The target was an N-acetyltransferase domain-containing protein.

Target sequence: MKLVAIPIEELDKVWSLIEKDIKNALAYSGQLTDSDFVYETAKQGKFQVWVIWDKDEKITANKYYGVVVTEIIQRKYGKVCHVYIVTGRQMSKWQHLISEVEKFAKEEGCKMMELIARPGWQKVYNNHGYKRTHVVLEKQIKQEDKDVK

Starting binder sequence: MKEVVEKARKILKMPGAENYGSMNKFYANLKKLKENPEYYDEFLKLIEELKKKFEKTGSIYFESVYYFFFNFN

Computed backbone of the complex, before any changes:
């Protein structure tokens, strides 16, 4: 399996392939966003889209396994590579490809990798030197009826 | 179109061009050539140069461009 960086100009060709997985990843937490936001932000070059793909599949030339979405965030003392989405199928077969995303982050001058992940991924990230420093806690705020968005 | 060819070839030859930004610039120029039948021979030459580059360097970015043209179609 290989990690393929999607050229911004060809994002449209892969979007129908990856959108369902992006929607599913976004539905896991109340991030108040959707797949359209991910698409537009990637078209602007602010998100990087990566696809996990197996070229050697005899039956199909294009076998899609998953998608990774990253963002380079400038903070006061340095850049952070934020892994916004990691989702797909057979993830145990390609989870090691996170090292290629780390190489990208180094090339971009990032000082840190950062990700928000489901608890089941913690052991995988620990094997790659990640430490859990925080948890995300969510609570809905009840609004009056006229504040519909 | 001659400027597009020179830009694409310059990116392939430039030291340190194995990065995400250069990948996108190279792809944009290569796509313009693909869309112009009069430059098909230059497009094919650039594809061969691209293949040699990623085979020699192991660049994920130039390999991704090659894979996209021949496997995503």
């Amino acid at each position: 399996m290989k990690l393929v960086a999607i050229p911004i100009e060809e994002l449209d060709k892969v979007w129908s392939l990856i959108e369902k997985d992006i929607k599913n990843a976004l539905a896991y937490s109340g991030q108040l966003t959707d797949s359209d936001f991910v698409y537009e932000t990637a078209k602007q070059g602010k998100f990087q889209v990566w696809v996990i793909w197996d070229k050697d599949e005899k039956i199909t030339a294009n076998k899609y396994y998953g998608v990774v979405v990253t963002e380079i965030i400038q903070r006061k003392y340095g850049k952070v590579c934020h892994v916004y989405i990691v989702t797909g199928r057979q993830m145990s077969k390609w989870q090691h490809l996170i090292s290629e995303v780390e190489k990208f982050a180094k090339e971009e001058g990032c000082k840190m990798m950062e990700l928000i992940a489901r608890p089941g991924w913690q052991k995988v990230y620990n094997n790659h030197g990640y430490k859990r420093t925080h948890v995300v806690l969510e609570k809905q705020i009840k609004q009056e009826d006229k504040d519909v968005k | 179109m001659k400027e597009v060819v020179e830009k694409a070839r310059k990116i392939l030859k430039m030291p340190g061009a194995e990065n995400y930004g250069s990948m996108n610039k190279f792809y944009a120029n290569l796509k313009k050539l693909k869309e112009n039948p009069e430059y098909y021979d230059e497009f094919l030459k650039l594809i061969e140069e691209l293949k040699k580059k990623f085979e020699k360097t192991g660049s994920i970015y130039f390999e991704s461009v090659y894979y996209f043209f021949f496997n995503f179609n």

All structures and binding outcomes here were computed predictions, with no experiment behind them.

## Candidate 1

The binder was mutated from I to D at position 60 and F to R at position 72. In its fourth helix, I60 had packed against target L3 and E100, and F72 against V14 and W53. The mutations were predicted to make it bind far worse, and no reliable pose emerged. Both put charges where hydrophobic side chains had been, which probably cost packing.

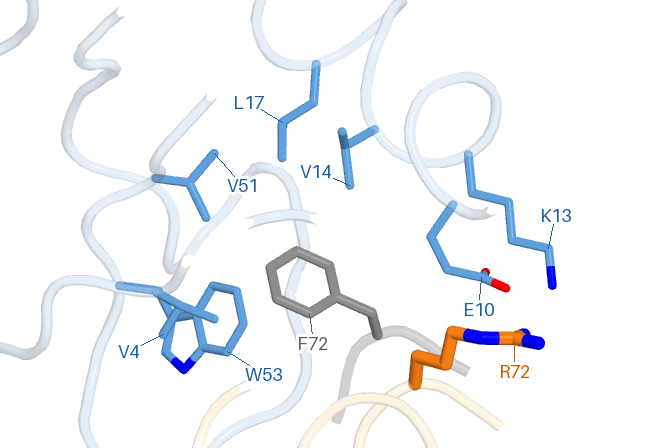
F to R at position 72 near target V14 and W53, with the old side chain gray, the new one orange and target residues blue. Each close-up shows one of several predicted models, with close polar atoms joined by dashes; the text goes by what most predictions agree on, which may be fewer bonds.

## Candidate 2

Three mutations came together: Y to W at position 67, F to D at 68 and F to V at 72. Y67 had rested on target W53 and K55, F68 on I6, P7, E10, K13 and V14, and F72 on V14 and W53. In the modelled complex, this candidate bound far less favorably than the current lead, still the starting design. Its placement was uncertain, but an acid at 68 plausibly clashed in charge with target E10.

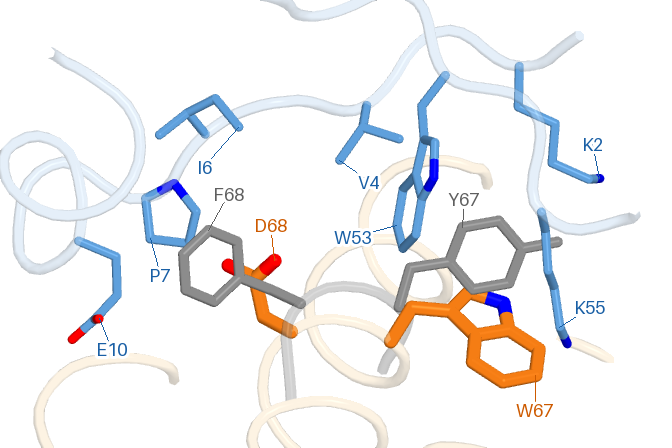
Mutations at 67 and 68, laid onto the earlier pose, near target P7, E10 and W53.

## Candidate 3

E to I at position 63 accompanied Y to H at 67. Binder E63 had formed a salt bridge with target K2, while Y67 lay against W53 and K55. Together they yielded a looser predicted binder, without a dependable pose. Losing the charge pair or shrinking the ring could have been responsible.

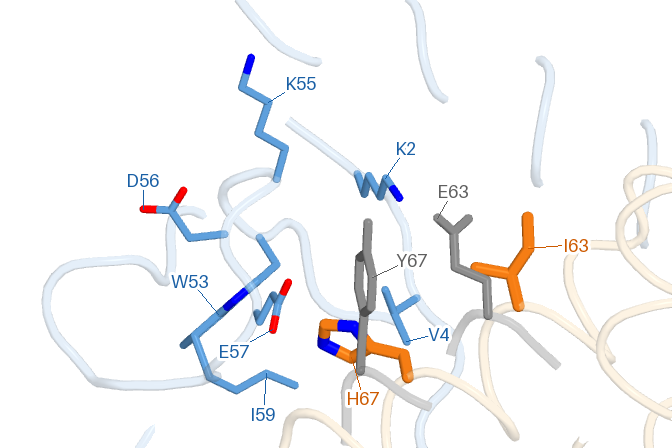
Mutations at 63 and 67 near target K2, W53 and K55.

## Candidate 4

The mutations were Y to R at position 27, Y to F at 67 and F to W at 68. Y27, in the second helix, had covered target P7, E9 and E10 and hydrogen-bonded to E10. Y67 had met W53 and K55, and F68 the patch around P7. This candidate fell far short of the current lead in predicted binding and could not be placed confidently. Tryptophan may have crowded the patch, or arginine may have replaced the ring poorly.

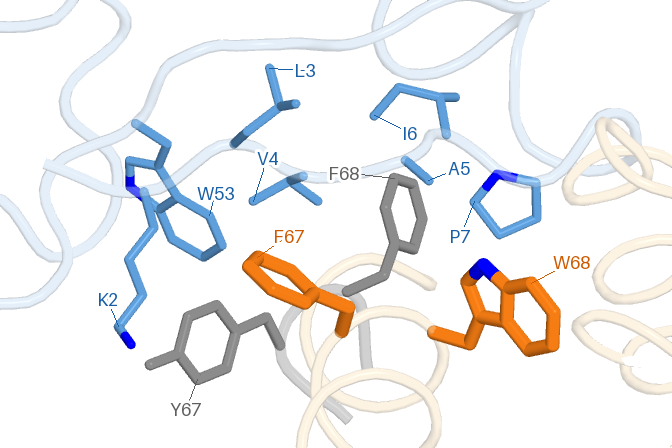
Mutations at 67 and 68, laid onto the earlier pose, near target V4, P7 and W53.

## Candidate 5

This candidate combined A to G at position 17, M to F at 23 and N to Y at 71. Loop residue A17 had made no lasting contact, M23 had touched target A5, and N71 had made a backbone hydrogen bond to target N62. By the prediction, binding likely changed little. F23 spread across target A5, I6 and P7, but Y71 only grazed W53 and K55, and binder S64 and F68 lost some packing. Gains and losses may have cancelled.

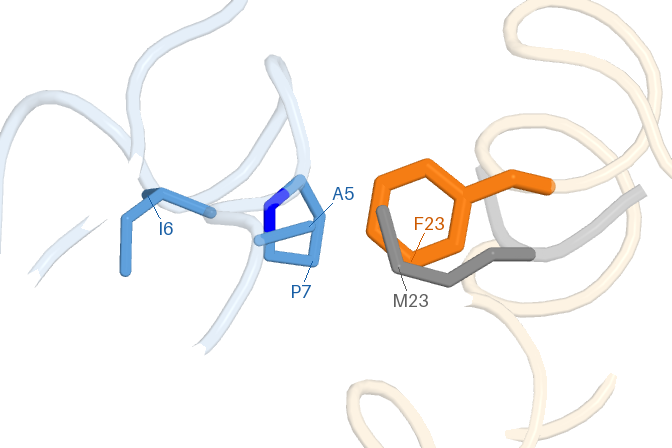
M to F at position 23 beside target A5, I6 and P7.

## Candidate 6

Y to D at position 20 was paired with N to D at 24. Y20 had packed against target Q48 and F104, and N24 had hydrogen-bonded to the backbone of I8. Predicted target engagement was greatly reduced, with no trustworthy pose. Aspartate lacks asparagine's side-chain hydrogen-bond donor, and added negative charge probably suited this acidic region poorly.

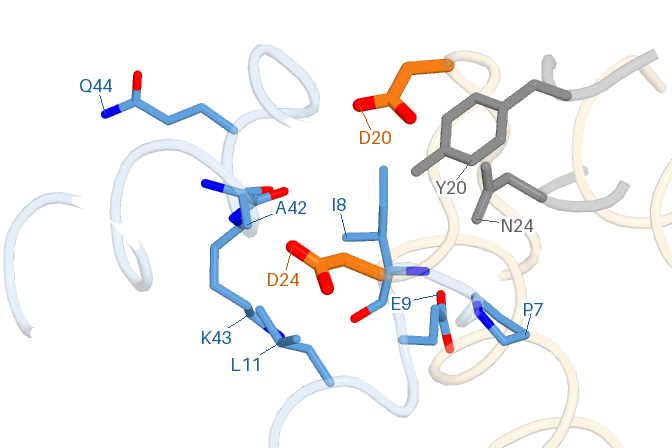
Mutations at 20 and 24, laid onto the earlier pose, near target P7, I8 and E9.

## Candidate 7

The mutations were I to F at position 60, E to A at 63 and N to Y at 71. The old residues had contacted target L3 and E100, K2, and N62, respectively. The set was predicted to make the binder bind worse, and its pose was unresolved. As in candidate 3, the acid facing target K2 was gone, a possible shared cause.

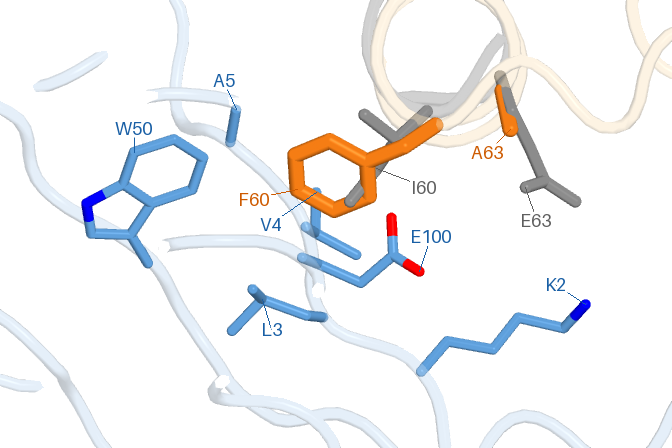
Mutations at 60 and 63 near target K2, L3 and E100.

## Candidate 8

M to L at position 23 came with N to K at 71, replacing residues that had touched target A5 and N62. In the modelled complex, the variant bound about as favorably as the current lead. L23 shifted to target P7 and K71 reached I59, while a little packing was lost elsewhere. Both positions seemed able to trade one contact for another.

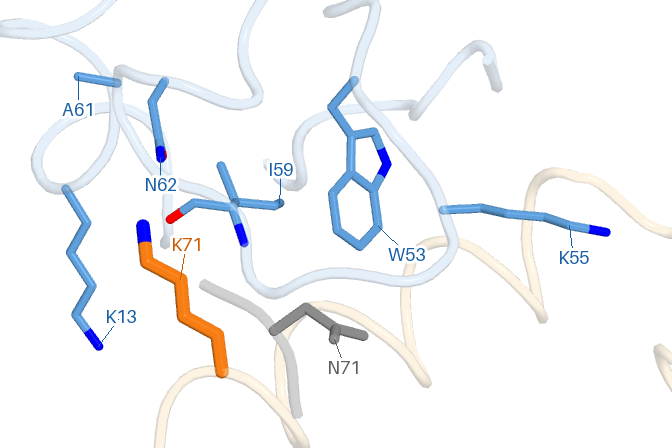
N to K at position 71 near target I59 and N62.

## Candidate 9

Here the mutations were Y to F at position 27, I to V at 60 and F to L at 72. Y27 had covered target P7, E9 and E10, I60 had met L3 and E100, and F72 had met V14 and W53. They yielded a predicted binder roughly equivalent to the current lead. F27 kept its packing without the hydrogen bond, L72 kept its partners, and V60 barely reached the target. The ring at 27 apparently mattered more than its hydroxyl.

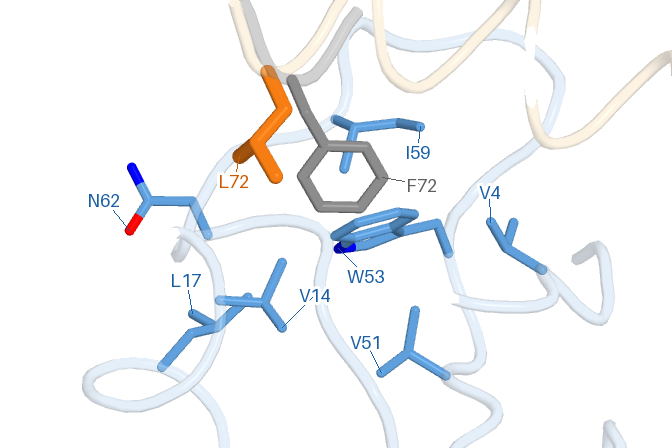
F to L at position 72 near target V14 and W53.

## Candidate 10

A to G at position 17 and E to I at 18 joined I to K at 60. A17 had lacked a stable contact, E18 had brushed target E107, and I60 had packed against L3 and E100. This candidate outperformed the current lead in predicted binding and replaced it, carrying all three mutations forward.

K60 lay along target W50 and F104 and formed a salt bridge with E100. Both K60 and I18 made backbone hydrogen bonds to E107, which G17 just grazed. Lysine's hydrocarbon stem and charged tip plausibly suited this aromatic and acidic surface, though removing the acid at 18 may also have helped.

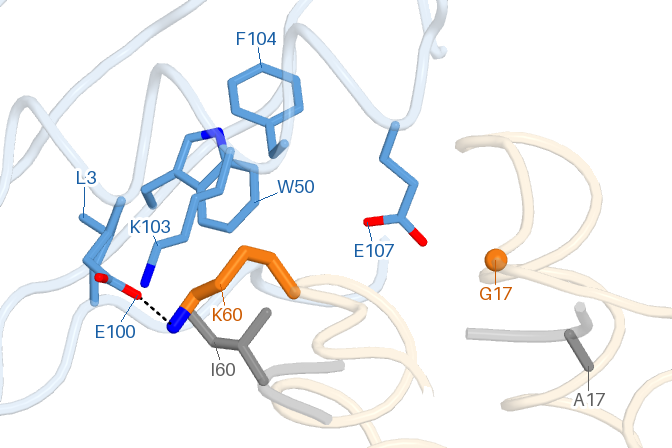
Mutations at 17 and 60 near target W50, E100, F104 and E107.

## Candidate 11

The mutations were Y to L at position 20, K to S at 60 and F to Y at 72. Y20 had packed against target I8, G45 and Q48, K60 had paired with E100, and F72 had touched V14 and W53. By the prediction, binding likely fell sharply, and no firm pose was found. Serine gave up lysine's reach and charge, while positions 20 and 72 changed polarity, so the cause was unclear.

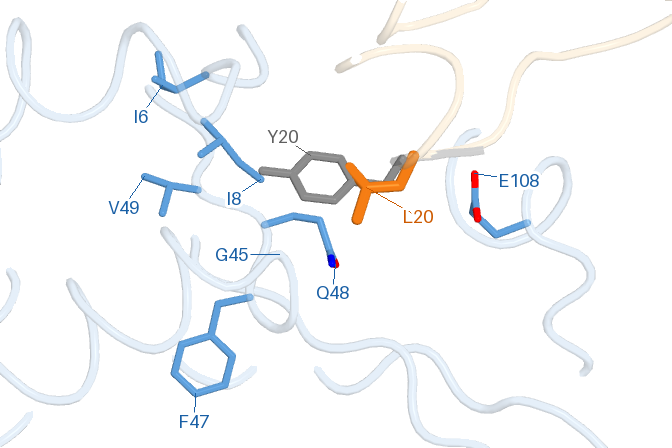
Y to L at position 20 near target I8, G45 and Q48.

## Candidate 12

A to R at position 28 was combined with S to R at 59. A28 had skimmed target E9, and loop residue S59 had hydrogen-bonded to E107. Predicted engagement was reduced relative to the current lead. Both arginines formed salt bridges with those glutamates, but binder K31 lost its bridge to E9 and S64 its packing on V4. The new pairs may have disturbed existing ones rather than adding to them.

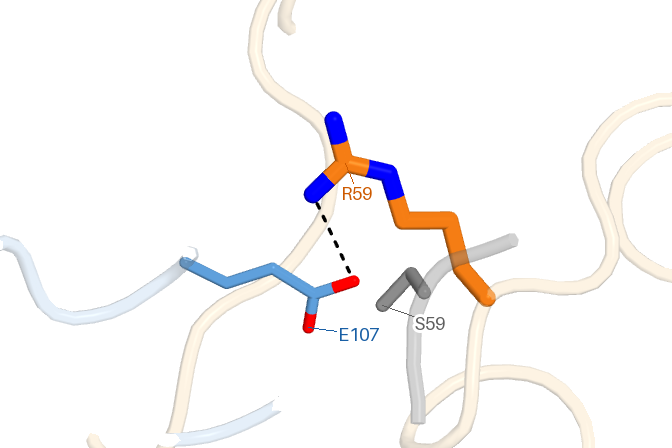
S to R at position 59 beside target E107.

## Candidate 13

A to N at position 28 accompanied K to T at 60. A28 had scarcely touched target E9, whereas K60 had engaged W50, E100, F104 and E107. The pair was predicted to leave binding about the same. N28 remained marginal, and T60 kept contact with W50 and hydrogen-bonded to E100, which may have substituted for the salt bridge.

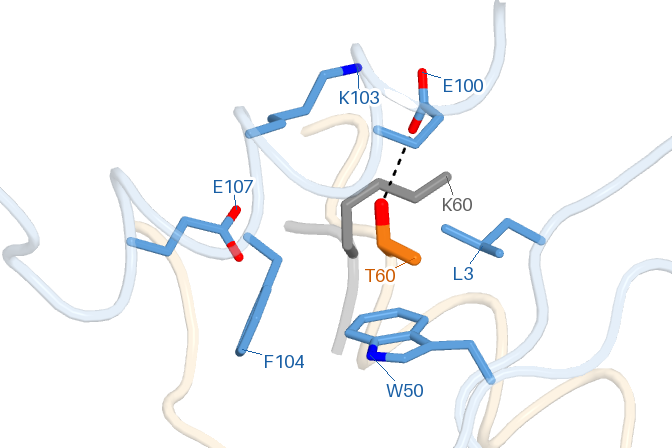
K to T at position 60 near target W50 and E100.

## Candidate 14

The mutations were E to P at position 63 and N to Q at 71. E63 had paired with target K2, although close to the like-charged E100, and N71 had made a backbone hydrogen bond to N62. In the modelled complex, this variant bound less favorably than the current lead. Neither new residue held a contact. Proline removed the salt bridge and may also have distorted the helix.

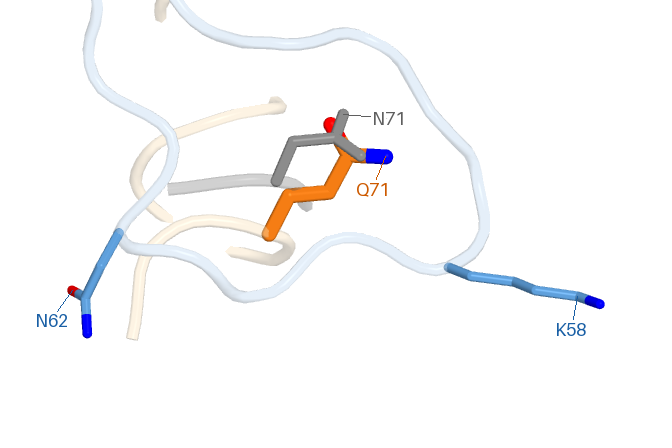
N to Q at position 71 near target K58 and N62.

## Candidate 15

M to F at position 23 was paired with F to M at 68. M23 had only brushed target A5 and P7, while F68 had packed against I6, P7 and E10. The mutations yielded a tighter predicted binder, which became the current lead. F23 covered target A5, I6 and P7, and M68 met V4, P7 and E10. Since F23 had brought no net gain in candidate 5, flexible methionine may have complemented the ring, though neither was tested alone.

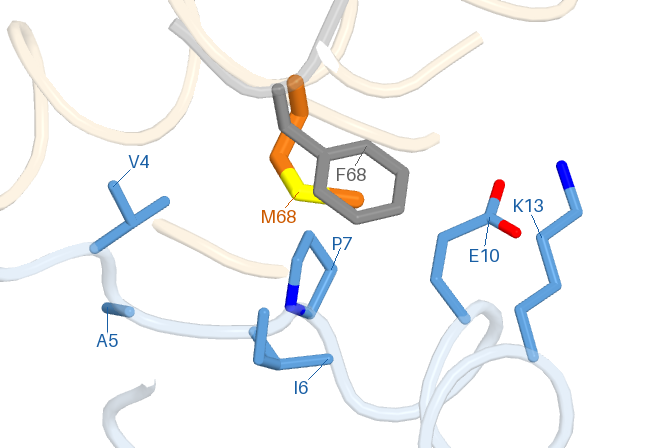
F to M at position 68 near target V4, P7 and E10.

## Candidate 16

N to Q at position 24 came with K to F at 31. N24 had hydrogen-bonded to the backbone of target I8, and K31 had formed salt bridges with E9 and E10. This candidate greatly underperformed the current lead in predicted binding. Q24 kept the hydrogen bond, but F31 merely packed against the glutamates, and binder I18 and Y20 lost contacts. The missing positive charge was a likely cause, though the longer Q24 may have shifted the helix.

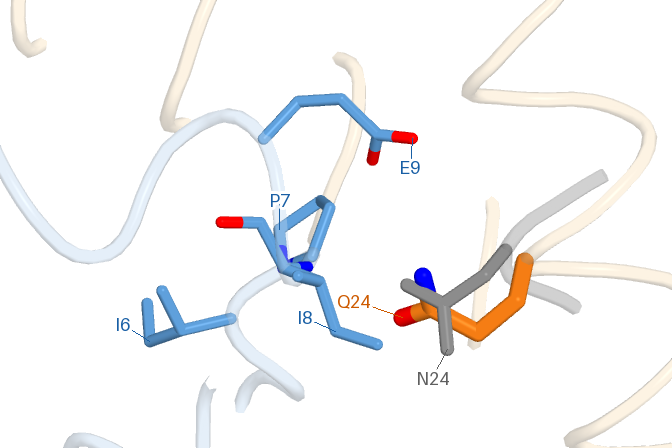
N to Q at position 24 beside target I8.

## Candidate 17

K to T at position 60 was combined with N to E at 71. K60 had engaged target W50, E100, F104 and E107, and N71 had rested on I59. By the prediction, binding likely diminished. T60 again met W50 and E100, but E71 found no lasting partner, and binder I18 and Y61 lost contacts with target E107 and E108. Because T60 had been tolerated earlier, E71 or the changed background was the likelier cause.

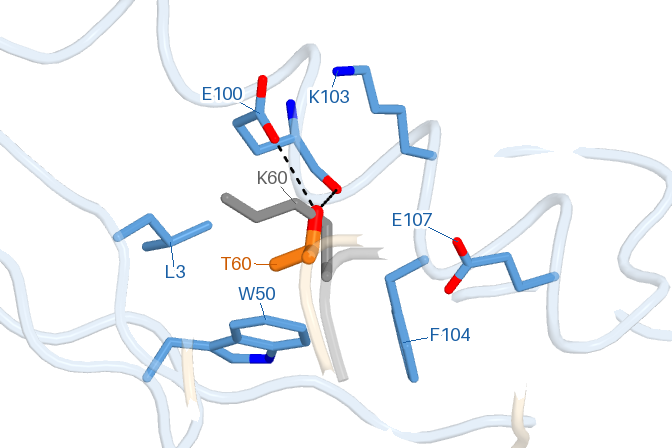
K to T at position 60 near target W50, E100 and F104.

## Candidate 18

The mutations were Y to N at position 20 and N to Y at 71. Y20 had packed against target I8, G45 and Q48 and hydrogen-bonded to the backbone of F47, while N71 had touched I59. Predicted engagement improved over the current lead, and both mutations were kept. N20 hydrogen-bonded to the backbone of target G45 and retained its own backbone bond to E108. Y71 packed against K55 and made a backbone hydrogen bond to N62. Earlier candidates with Y71 had shown no gain, so its value probably depended on the other residues present.

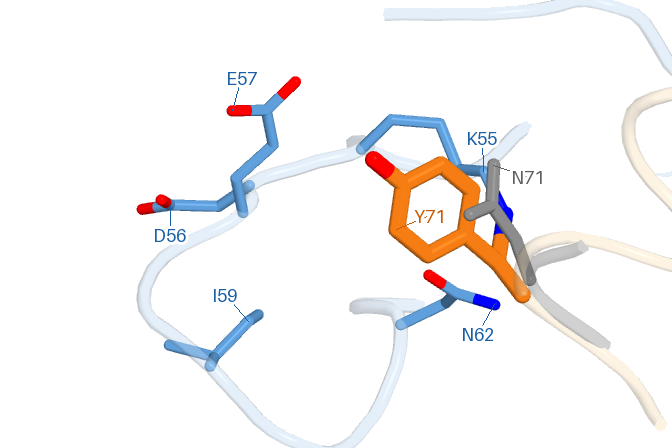
N to Y at position 71 near target K55 and N62.

## What the predictions favored

Candidate 18 was the best overall, with a confidently modelled interface and far better predicted binding than the start. It carried G17, I18, N20, F23, K60, M68 and Y71.

Final sequence: MKEVVEKARKILKMPGGINNGSFNKFYANLKKLKENPEYYDEFLKLIEELKKKFEKTGSKYFESVYYMFFYFN

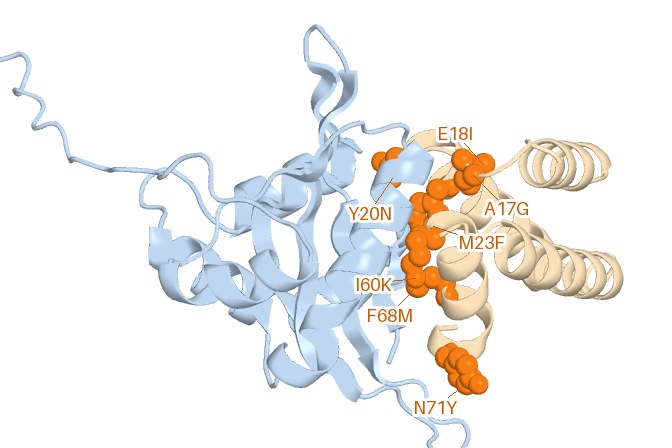
The final complex, with the target pale blue, the binder pale orange and side chains that differ from the start as orange spheres.

Most positions were changed only in combination, so these preferences were inferences. The predictions favored rings at binder positions 23 and 27 around target P7, methionine at 68 beside V4 and P7, and phenylalanine or leucine at 72 against V14 and W53. Tyrosine suited 67, and in the final setting 71. Neutral hydrogen-bonding side chains, N20, N24 and S64, engaged the target backbone at G45, I8 and A5.

Charge was favored in specific places: binder K31 facing target E9 and E10, E63 facing K2, and K60 facing E100, where threonine was sometimes tolerated. Binder I18, S59 and Y61 held the region around target E107.

The predictions disfavored candidates with aspartate at binder positions 20, 24, 60 or 68, tryptophan at 67 or 68, or arginine, valine or tyrosine at 72. They also argued against giving up K31 or E63, and against adding arginines at 28 and 59 simply because target glutamates lay nearby.